Designing an antibody against a Rhizobiaceae ASCH domain-containing protein

The target, an ASCH domain-containing protein from Rhizobiaceae: MTQEIGLAEQFIPLINAGVKTATVRMGRRRYEIGPAELVTRKTRIPIMIEHVSFRQFSELTEQDAKLDGFAHRDELLQTLQTFYPSIELSSPVTIVRFIRV

The starting antibody Fv, numbered sequentially along each chain: VH: EVQLVESGGGLVQPGGSLRLSCAASGFTSSSAPIHWVRQAPGKGLEWVASINRLLGSTYYADSVKGRFTISADTSKNTAYLQMNSLRAEDTAVYYCARKESPDKEYWGQGTLVTVSS VL: DIQMTQSPSSLSASVGDRVTITCRASQRVSPGSFFAWYQQKPGKAPKLLIYSADDLASGVPSRFSGSRSGTDFTLTISSLQPEDFATYYCQQRYANSPATFGQGTKVEIK

Structure prediction before any mutation:
């Protein structure tokens, strides 16, 4: 059974352009290296998970933002806060690095 | 029930000061950004200021920078807009707004500020 | 600052008509931008209709839809109803920029 990772529709262009190669999820989530799909309301995009790591929300960096397709760390943090309204600075997050298949 | 209630509006002379309050209740998190948006009589919506308590940042429209200060008291679930050096063009209904989730955004009823001699 | 240029400024249409309102951002929309459409009726606070350019807010009828192409954003009402008489505003918030609204579009029902 193929792993699924949710993706907001607004980020599909970043996936298609190859500039978004990571995603950040609230919580310590289990993902395995290997096949997965990014799943939106309208489409499924095959990917290969290459790395999984964990941080506190406050520990996300400018590089994490760039890999996630943002120009700045503050954009990443504000975006996560919008999707996860209960997030706190110490909240665990999972960073999933991937390539498009 | 999720609610936002603005208060503190009224009539004030040019050059005067006024403090608006935005009291929140029923939200699942106190950290969501809070926004002030105003609407002059017969005019469109104008964003005024925002506070992101989680990230410790504040933002202001150019029209109010240096005159208005946004703040929050997390223990009271209340945001404030301190308005100094008021001008006639600040006359508007002032709304506060805050998201509960990406698809749910709450606005208060508005509080009228009139700046007139 | 990001400017949002909204058109038309007003329109009149009949019940059942398809209505389209457009909004253009003055700068390229970044991935961290949240683009929204609001409905406002006289004497009331604005109501969120569309978030993230094309996602319907909670409780919004399916006749409303949004789309984007580059810096152009469109709100469509597929079959106008009497209760859709209102003024519509677009809004963009870029993560490091102030939120900005378009000038508004007044929709009048014939």
């Amino acid at each position: 059974m193929t792993q699924e990772i949710g993706l907001a529709e607004q980020f599909i262009p970043l996936i298609n352009a190859g500039v978004k190669t990571a995603t950040v999820r609230m919580g310590r989530r289990r993902y395995e290296i290997g096949p997965a799909e990014l799943v939106t309301r309208k489409t499924r995009i095959p990917i290969m998970i290459e790395h999984v790591s964990f941080r506190q929300f406050s520990e996300l960096t400018e590089q994490d933002a760039k890999l996630d397709g943002f120009a700045h760390r503050d954009e990443l943090l504000q975006t996560l806060q919008t999707f996860y309204p209960s997030i706190e600075l110490s909240s665990p997050v999972t960073i999933v690095r991937f390539i498009r298949v | 029930e999720v609610q936002l209630v603005e208060s503190g509006g009224g009539l004030v002379q040019p050059g005067g000061s006024l403090r608006l309050s935005c009291a929140a209740s029923g939200f699942t998190s106190s950290s969501a950004p809070i926004h002030w948006v105003r609407q002059a009589p017969g005019k469109g919506l104008e964003w005024v200021a925002s506070i992101n308590r989680l990230l410790g940042s504040t933002y202001y429209a150019d029209s109010v920078k240096g005159r208005f200060t946004i703040s929050a008291d997390t223990s009271k679930n209340t945001a404030y807009l301190q308005m100094n050096s008021l001008r006639a063009e600040d006359t508007a209904v002032y709304y506060c707004a805050r998201k509960e989730s990406p698809d749910k955004e709450y606005w208060g009823q508005g509080t009228l500020v009139t700046v007139s001699s | 600052d990001i400017q949002m240029t909204q058109s038309p400024s007003s329109l009149s249409a009949s019940v059942g008509d398809r209505v389209t309102i457009t909004c253009r951002a003055s700068q390229r929309v970044s991935p961290g931008s949240f683009f929204a459409w609001y409905q406002q009726k006289p004497g009331k606070a604005p109501k969120l209709l569309i978030y993230s350019a094309d996602d319907l807010a909670s409780g919004v009828p399916s006749r409303f839809s949004g789309s984007r192409s580059g810096t152009d954003f469109t709100l469509t009402i597929s079959s106008l109803q009497p209760e859709d008489f209102a003024t519509y505003y677009c809004q963009q918030r870029y993560a490091n920029s102030p939120a900005t609204f378009g000038q508004g579009t007044k929709v009048e029902i014939k």

All structures and binding outcomes here are computed predictions, untested by experiment.

Q: What does light-chain F34Y + Y94R + A95K do in round 1?

A: The variant is predicted to bind more weakly and is dropped. Light-chain Phe34 packs against target Thr79, Thr82 and Phe83, and Tyr94 hydrogen-bonds to and packs against target Glu75. Neither replacement holds a contact. Lys95 reaches target His72 while staying against Glu75, apparently too little compensation.

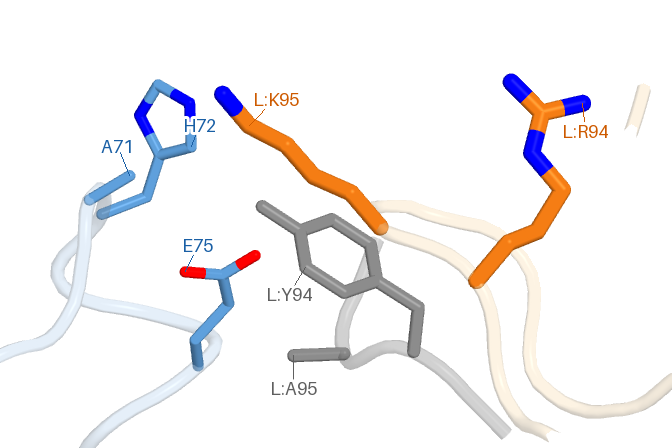
Light-chain A95K + Y94R near target His72 and Glu75, with the old binder overlaid on the new pose (old side chains gray, new orange, target blue). Here and below, any dashes link polar atoms that lie close in one sampled model; a bond that most other predictions lack is treated as absent in the text.

Q: Round 2 combines heavy-chain S31E + L54R with light-chain S52F. What happens?

A: It comes out far behind the starting design in the prediction, with no reliable binding geometry. Heavy-chain Leu54 originally lies against target Phe57, Gln81, Ile87, Glu88 and Leu89, a largely nonpolar patch that may suit arginine poorly. Both replaced serines also hydrogen-bond to the target, so the cause is uncertain.

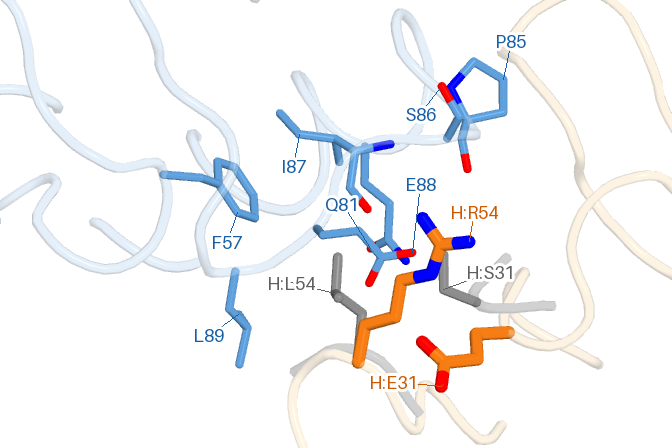
Heavy-chain L54R + S31E overlaid on the earlier pose, near target Phe57, Gln81 and Leu89.

Q: How does round 3 fare, with heavy-chain L54N + P102I and light-chain D55L?

A: The predicted effect is strongly negative, again without a dependable pose, and the starting design stays. Asparagine puts a polar group where heavy-chain Leu54 packs, and light-chain Leu55 cannot form the aspartate's salt bridge to target Arg41. The effect on heavy-chain position 102, previously against target Phe83, is unknown.

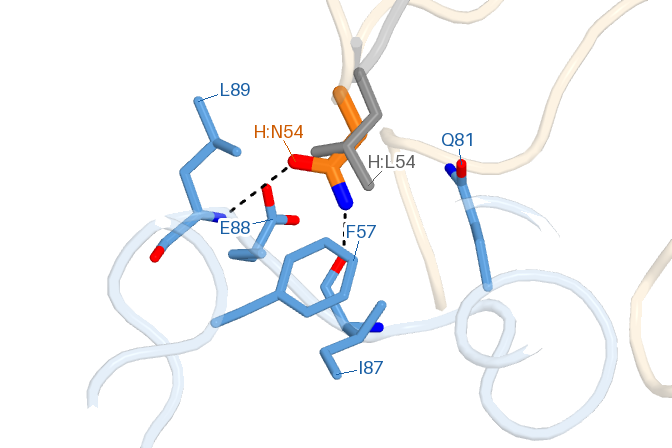
Heavy-chain L54N with target Phe57, Ile87 and Leu89.

Q: What about heavy-chain L55F + light-chain S33T in round 4?

A: This pair is predicted to bind more tightly and is carried forward. Heavy-chain Leu55 packs only against target Leu77, whereas phenylalanine also reaches Phe57, Gln78 and Leu89, plausibly filling that surface better. Light-chain Thr33 retains the backbone hydrogen bond to target Gln10. Heavy-chain Ser31 and Ala32 gain backbone bonds to target Pro85, although Leu54 loses some packing.

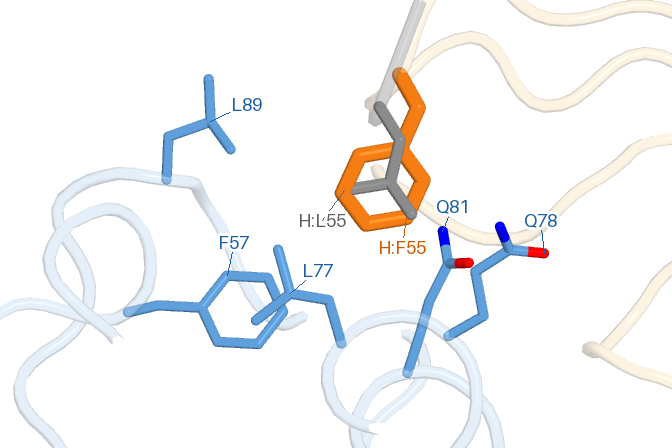
Heavy-chain L55F with target Phe57, Leu77, Gln78 and Leu89.

Q: Round 5 tries heavy-chain T28N + L54V with light-chain A95Q. How does it compare?

A: It scores far below the best design so far in predicted binding. The shorter heavy-chain Val54 keeps target Leu89 but loses Glu88. Heavy-chain Asn28 gives up a marginal contact, and nearby Ser30 and Ser31 lose hydrogen bonds, suggesting a loosened CDR-H1 loop. Light-chain position 95 shifts from target Gln78 to Glu75.

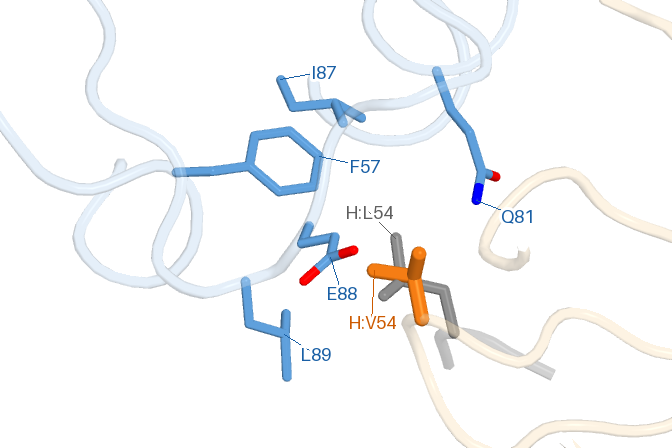
Heavy-chain L54V with target Glu88 and Leu89.

Q: What follows from heavy-chain P102I and light-chain N96L + S97G in round 6?

A: The variant comes out ahead in the prediction and becomes the best design so far. Light-chain Leu96 trades hydrogen bonds with target Gln81 and Thr82 for packing against them and Gln78, so this polar helix face seems to accept a nonpolar partner. Gly97, like the serine, makes no lasting contact. Heavy-chain Ile102 keeps target Phe83 but loses Pro85.

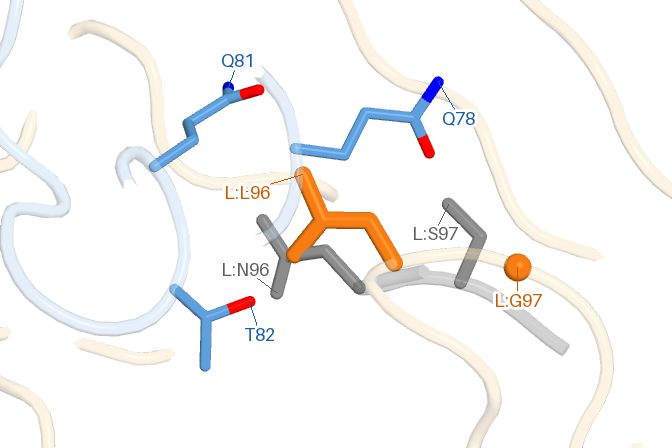
Light-chain N96L + S97G with target Gln78, Gln81 and Thr82.

Q: What does heavy-chain K104E + light-chain P98S do in round 7?

A: Predicted binding is essentially unchanged, and the pair is not kept. Neither position has a stable target contact before or after, which probably explains why even a charge reversal matters so little.

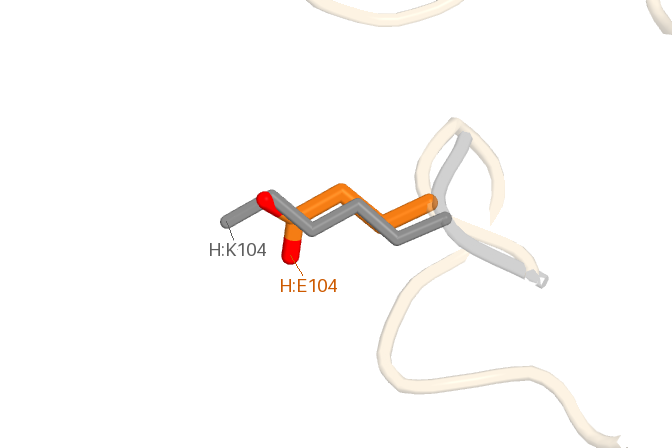
Heavy-chain K104E, with no target residue close enough to draw.

Q: Round 8 brings heavy-chain A32S + L54T + Y59F. What is the result?

A: The predicted effect is negative, so round 6 stands. Heavy-chain Thr54 keeps target Leu89 and hydrogen-bonds to Gln81, while Phe59, lacking a hydroxyl, loses a faint contact with Gln78. Perhaps more important, heavy-chain positions 31 and 32 lose their hydrogen bonds to the target backbone at Pro85 and Ile87.

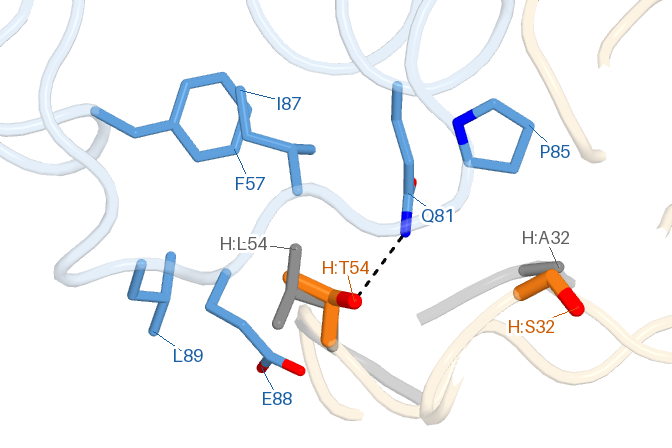
Heavy-chain L54T + A32S with target Gln81, Pro85, Ile87 and Leu89.

Q: And heavy-chain G56D + light-chain S30N in round 9?

A: The prediction is about level, and nothing is carried forward. Heavy-chain position 56 stays off the target. Light-chain Asn30 only grazes target Glu75, suggesting that the serine's hydrogen bond to it is dispensable.

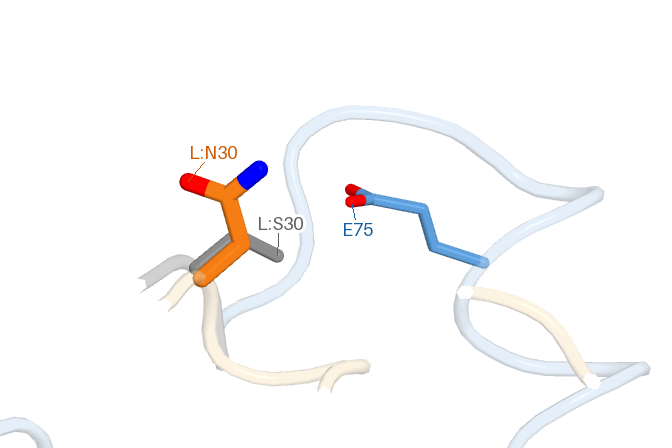
Light-chain S30N with target Glu75.

Q: In round 10, how does heavy-chain N52S with light-chain S30N + T33D perform?

A: It is predicted to bind more weakly and is set aside. Heavy-chain Ser52 and light-chain Asp33 preserve hydrogen bonds to target Gln81 and Gln10, respectively, while light-chain Asn30 loses Glu75. The setback may lie in CDR-H1, where heavy-chain Ser30 and Ser31 lose bonds to target Glu88 and Pro85.

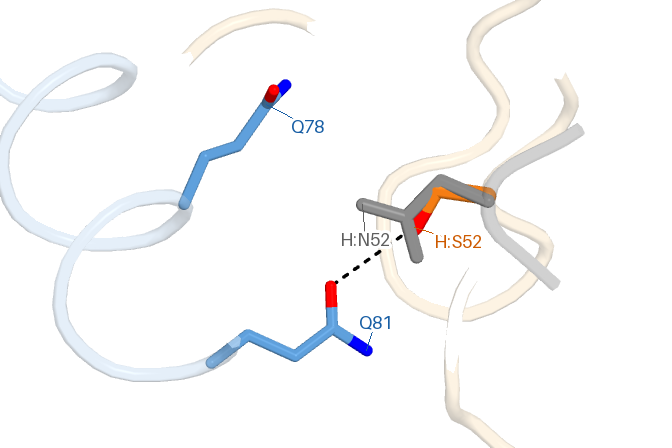
Heavy-chain N52S with target Gln78 and Gln81.

Q: Round 11 joins heavy-chain G56D + K104E with light-chain S30N. What happens?

A: Predicted binding holds roughly steady, leaving round 6 in place. Both heavy-chain positions remain out of contact, and losing the bond from light-chain Ser30 to target Glu75 again seems tolerable.

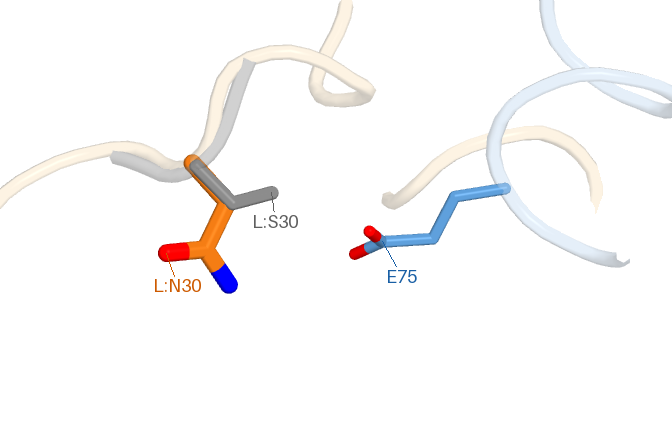
Light-chain S30N beside target Glu75.

Q: What does light-chain V29G + S30N + P98S do in round 12?

A: It scores above the best design so far in predicted binding and replaces it. Direct contacts do not explain this: light-chain positions 29 and 98 stay off the target, and Asn30 merely brushes target Glu75. Elsewhere, heavy-chain Asn52 gains a hydrogen bond to target Gln78 and light-chain Leu96 reaches Asp74, while backbone bonds to Pro85 are lost. Only V29G is newly tried, and glycine may let the loop resettle, but it is never tested alone.

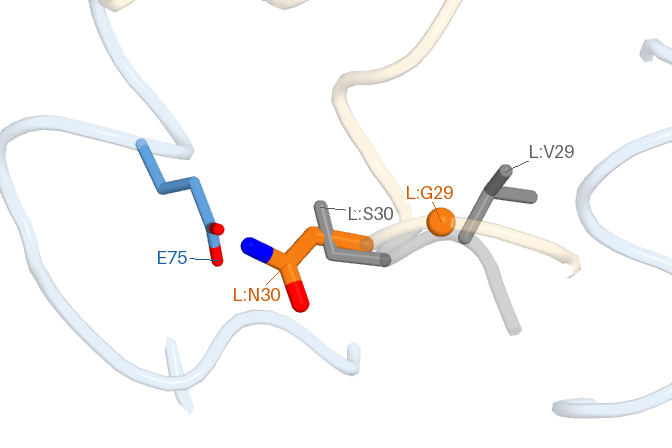
Light-chain S30N + V29G with target Glu75.

Q: How do heavy-chain F55M + K99I and light-chain R28N fare in round 13?

A: They fall far behind in the prediction and are discarded. Heavy-chain Met55 keeps target Leu77 and Gln78 but loses Phe57, consistent with an aromatic ring fitting better here. Heavy-chain Ile99 loses the lysine's packing against target Pro85, and light-chain Asn28 loses slight contacts with Gln10 and Pro13.

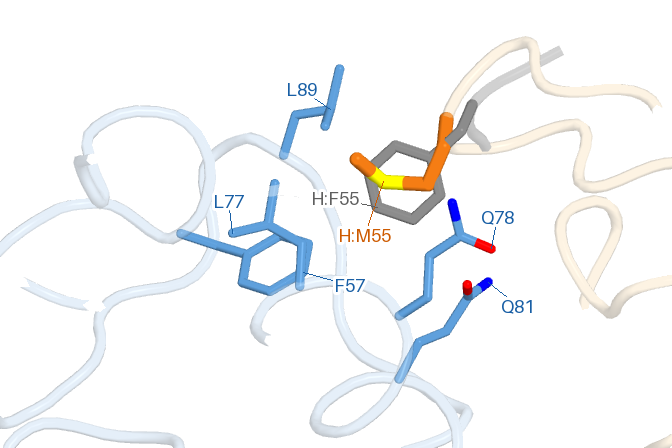
Heavy-chain F55M with target Phe57, Leu77 and Gln78.

Q: Round 14 tests heavy-chain Y59S with light-chain D54Y + A95N. What is the effect?

A: The predicted effect is negative, and round 12 stands. Light-chain Tyr54 removes a like-charge pairing with target Glu9 and packs against Glu9 and Gln10, but forfeits the salt bridge to Arg41. Heavy-chain Ser59 appears too short for the tyrosine's hydrogen bond to target Gln78. Light-chain Asn95 bonds to Gln78 through its backbone, while neighboring Tyr94 loses Glu75.

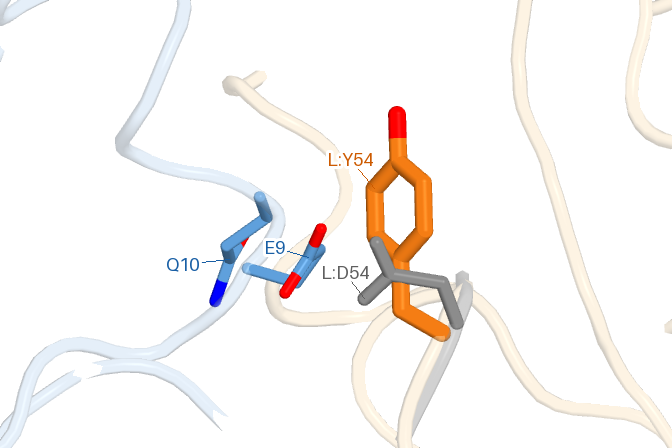
Light-chain D54Y near target Glu9 and Gln10, with the old binder overlaid on the new pose.

Q: What about light-chain Y94K + L96Y in round 15?

A: Binding is predicted to weaken, so neither is kept. Like arginine earlier, light-chain Lys94 fails to replace the tyrosine's hold on target Glu75, despite its complementary charge. Tyr96 packs against target Gln78 and adds a backbone bond to it, but loses the leucine's contacts with Asp74 and Glu75.

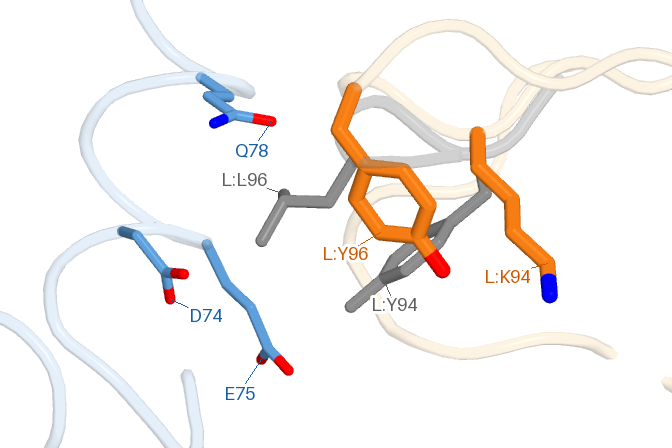
Light-chain L96Y + Y94K with target Asp74, Glu75 and Gln78.

Q: How does heavy-chain F55Y + light-chain D55M compare in round 16?

A: It scores below the best design so far in predicted binding. Heavy-chain Tyr55 keeps target Phe57 and Leu77 but exchanges Gln78 for Leu89, and Asn52 loses its bond to Gln78. Light-chain Met55 still touches target Arg41 but cannot form a salt bridge. Either substitution could be responsible.

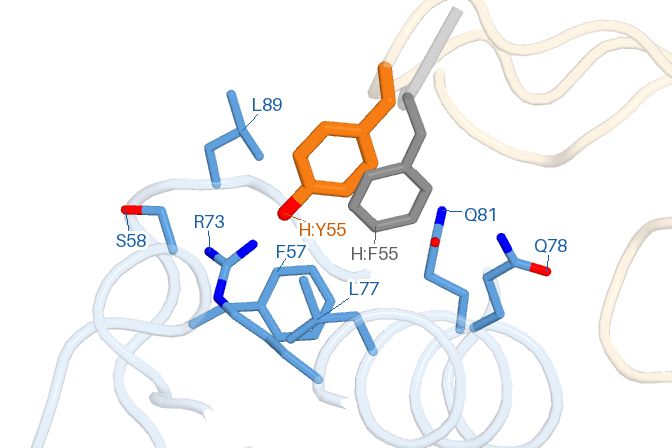
Heavy-chain F55Y with target Phe57, Leu77, Gln78 and Leu89.

The overall best design comes from round 12, with a confidently modelled interface and far better predicted binding than the start. It carries heavy-chain L55F + P102I and light-chain V29G + S30N + S33T + N96L + S97G + P98S.

Its sequence: VH: EVQLVESGGGLVQPGGSLRLSCAASGFTSSSAPIHWVRQAPGKGLEWVASINRLFGSTYYADSVKGRFTISADTSKNTAYLQMNSLRAEDTAVYYCARKESIDKEYWGQGTLVTVSS VL: DIQMTQSPSSLSASVGDRVTITCRASQRGNPGTFFAWYQQKPGKAPKLLIYSADDLASGVPSRFSGSRSGTDFTLTISSLQPEDFATYYCQQRYALGSATFGQGTKVEIK

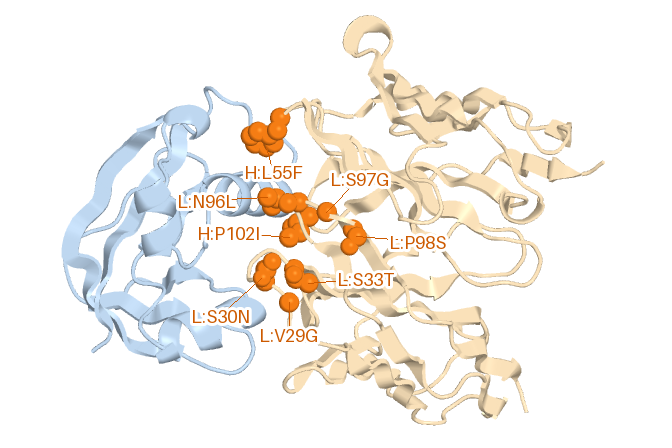
The whole final complex, target pale blue and binder pale orange, with side chains that differ from the start as orange spheres.

Because substitutions come in groups, preferences at single positions are inferences. The predictions favor nonpolar packing around the target's Asp74 to Phe83 helix and the neighboring Phe57 and Leu89. Heavy-chain Leu54, Phe55 and Ile102 supply this together with light-chain Phe34 and Leu96, while light-chain Pro31 covers target Leu14 and Phe70.

They also favor keeping the polar anchors: heavy-chain Ser31 on the target backbone at Pro85 and Ile87, heavy-chain Asn52 on Gln78 and Gln81, heavy-chain Tyr59 on Gln78, light-chain Tyr94 on Glu75, and light-chain Asp54 and Asp55 on Arg41.

The changes to avoid are those found only in variants with weaker predicted binding: smaller, polar or charged residues at heavy-chain 54, methionine or tyrosine at heavy-chain 55, basic residues at light-chain 94, and loss of either aspartate facing target Arg41.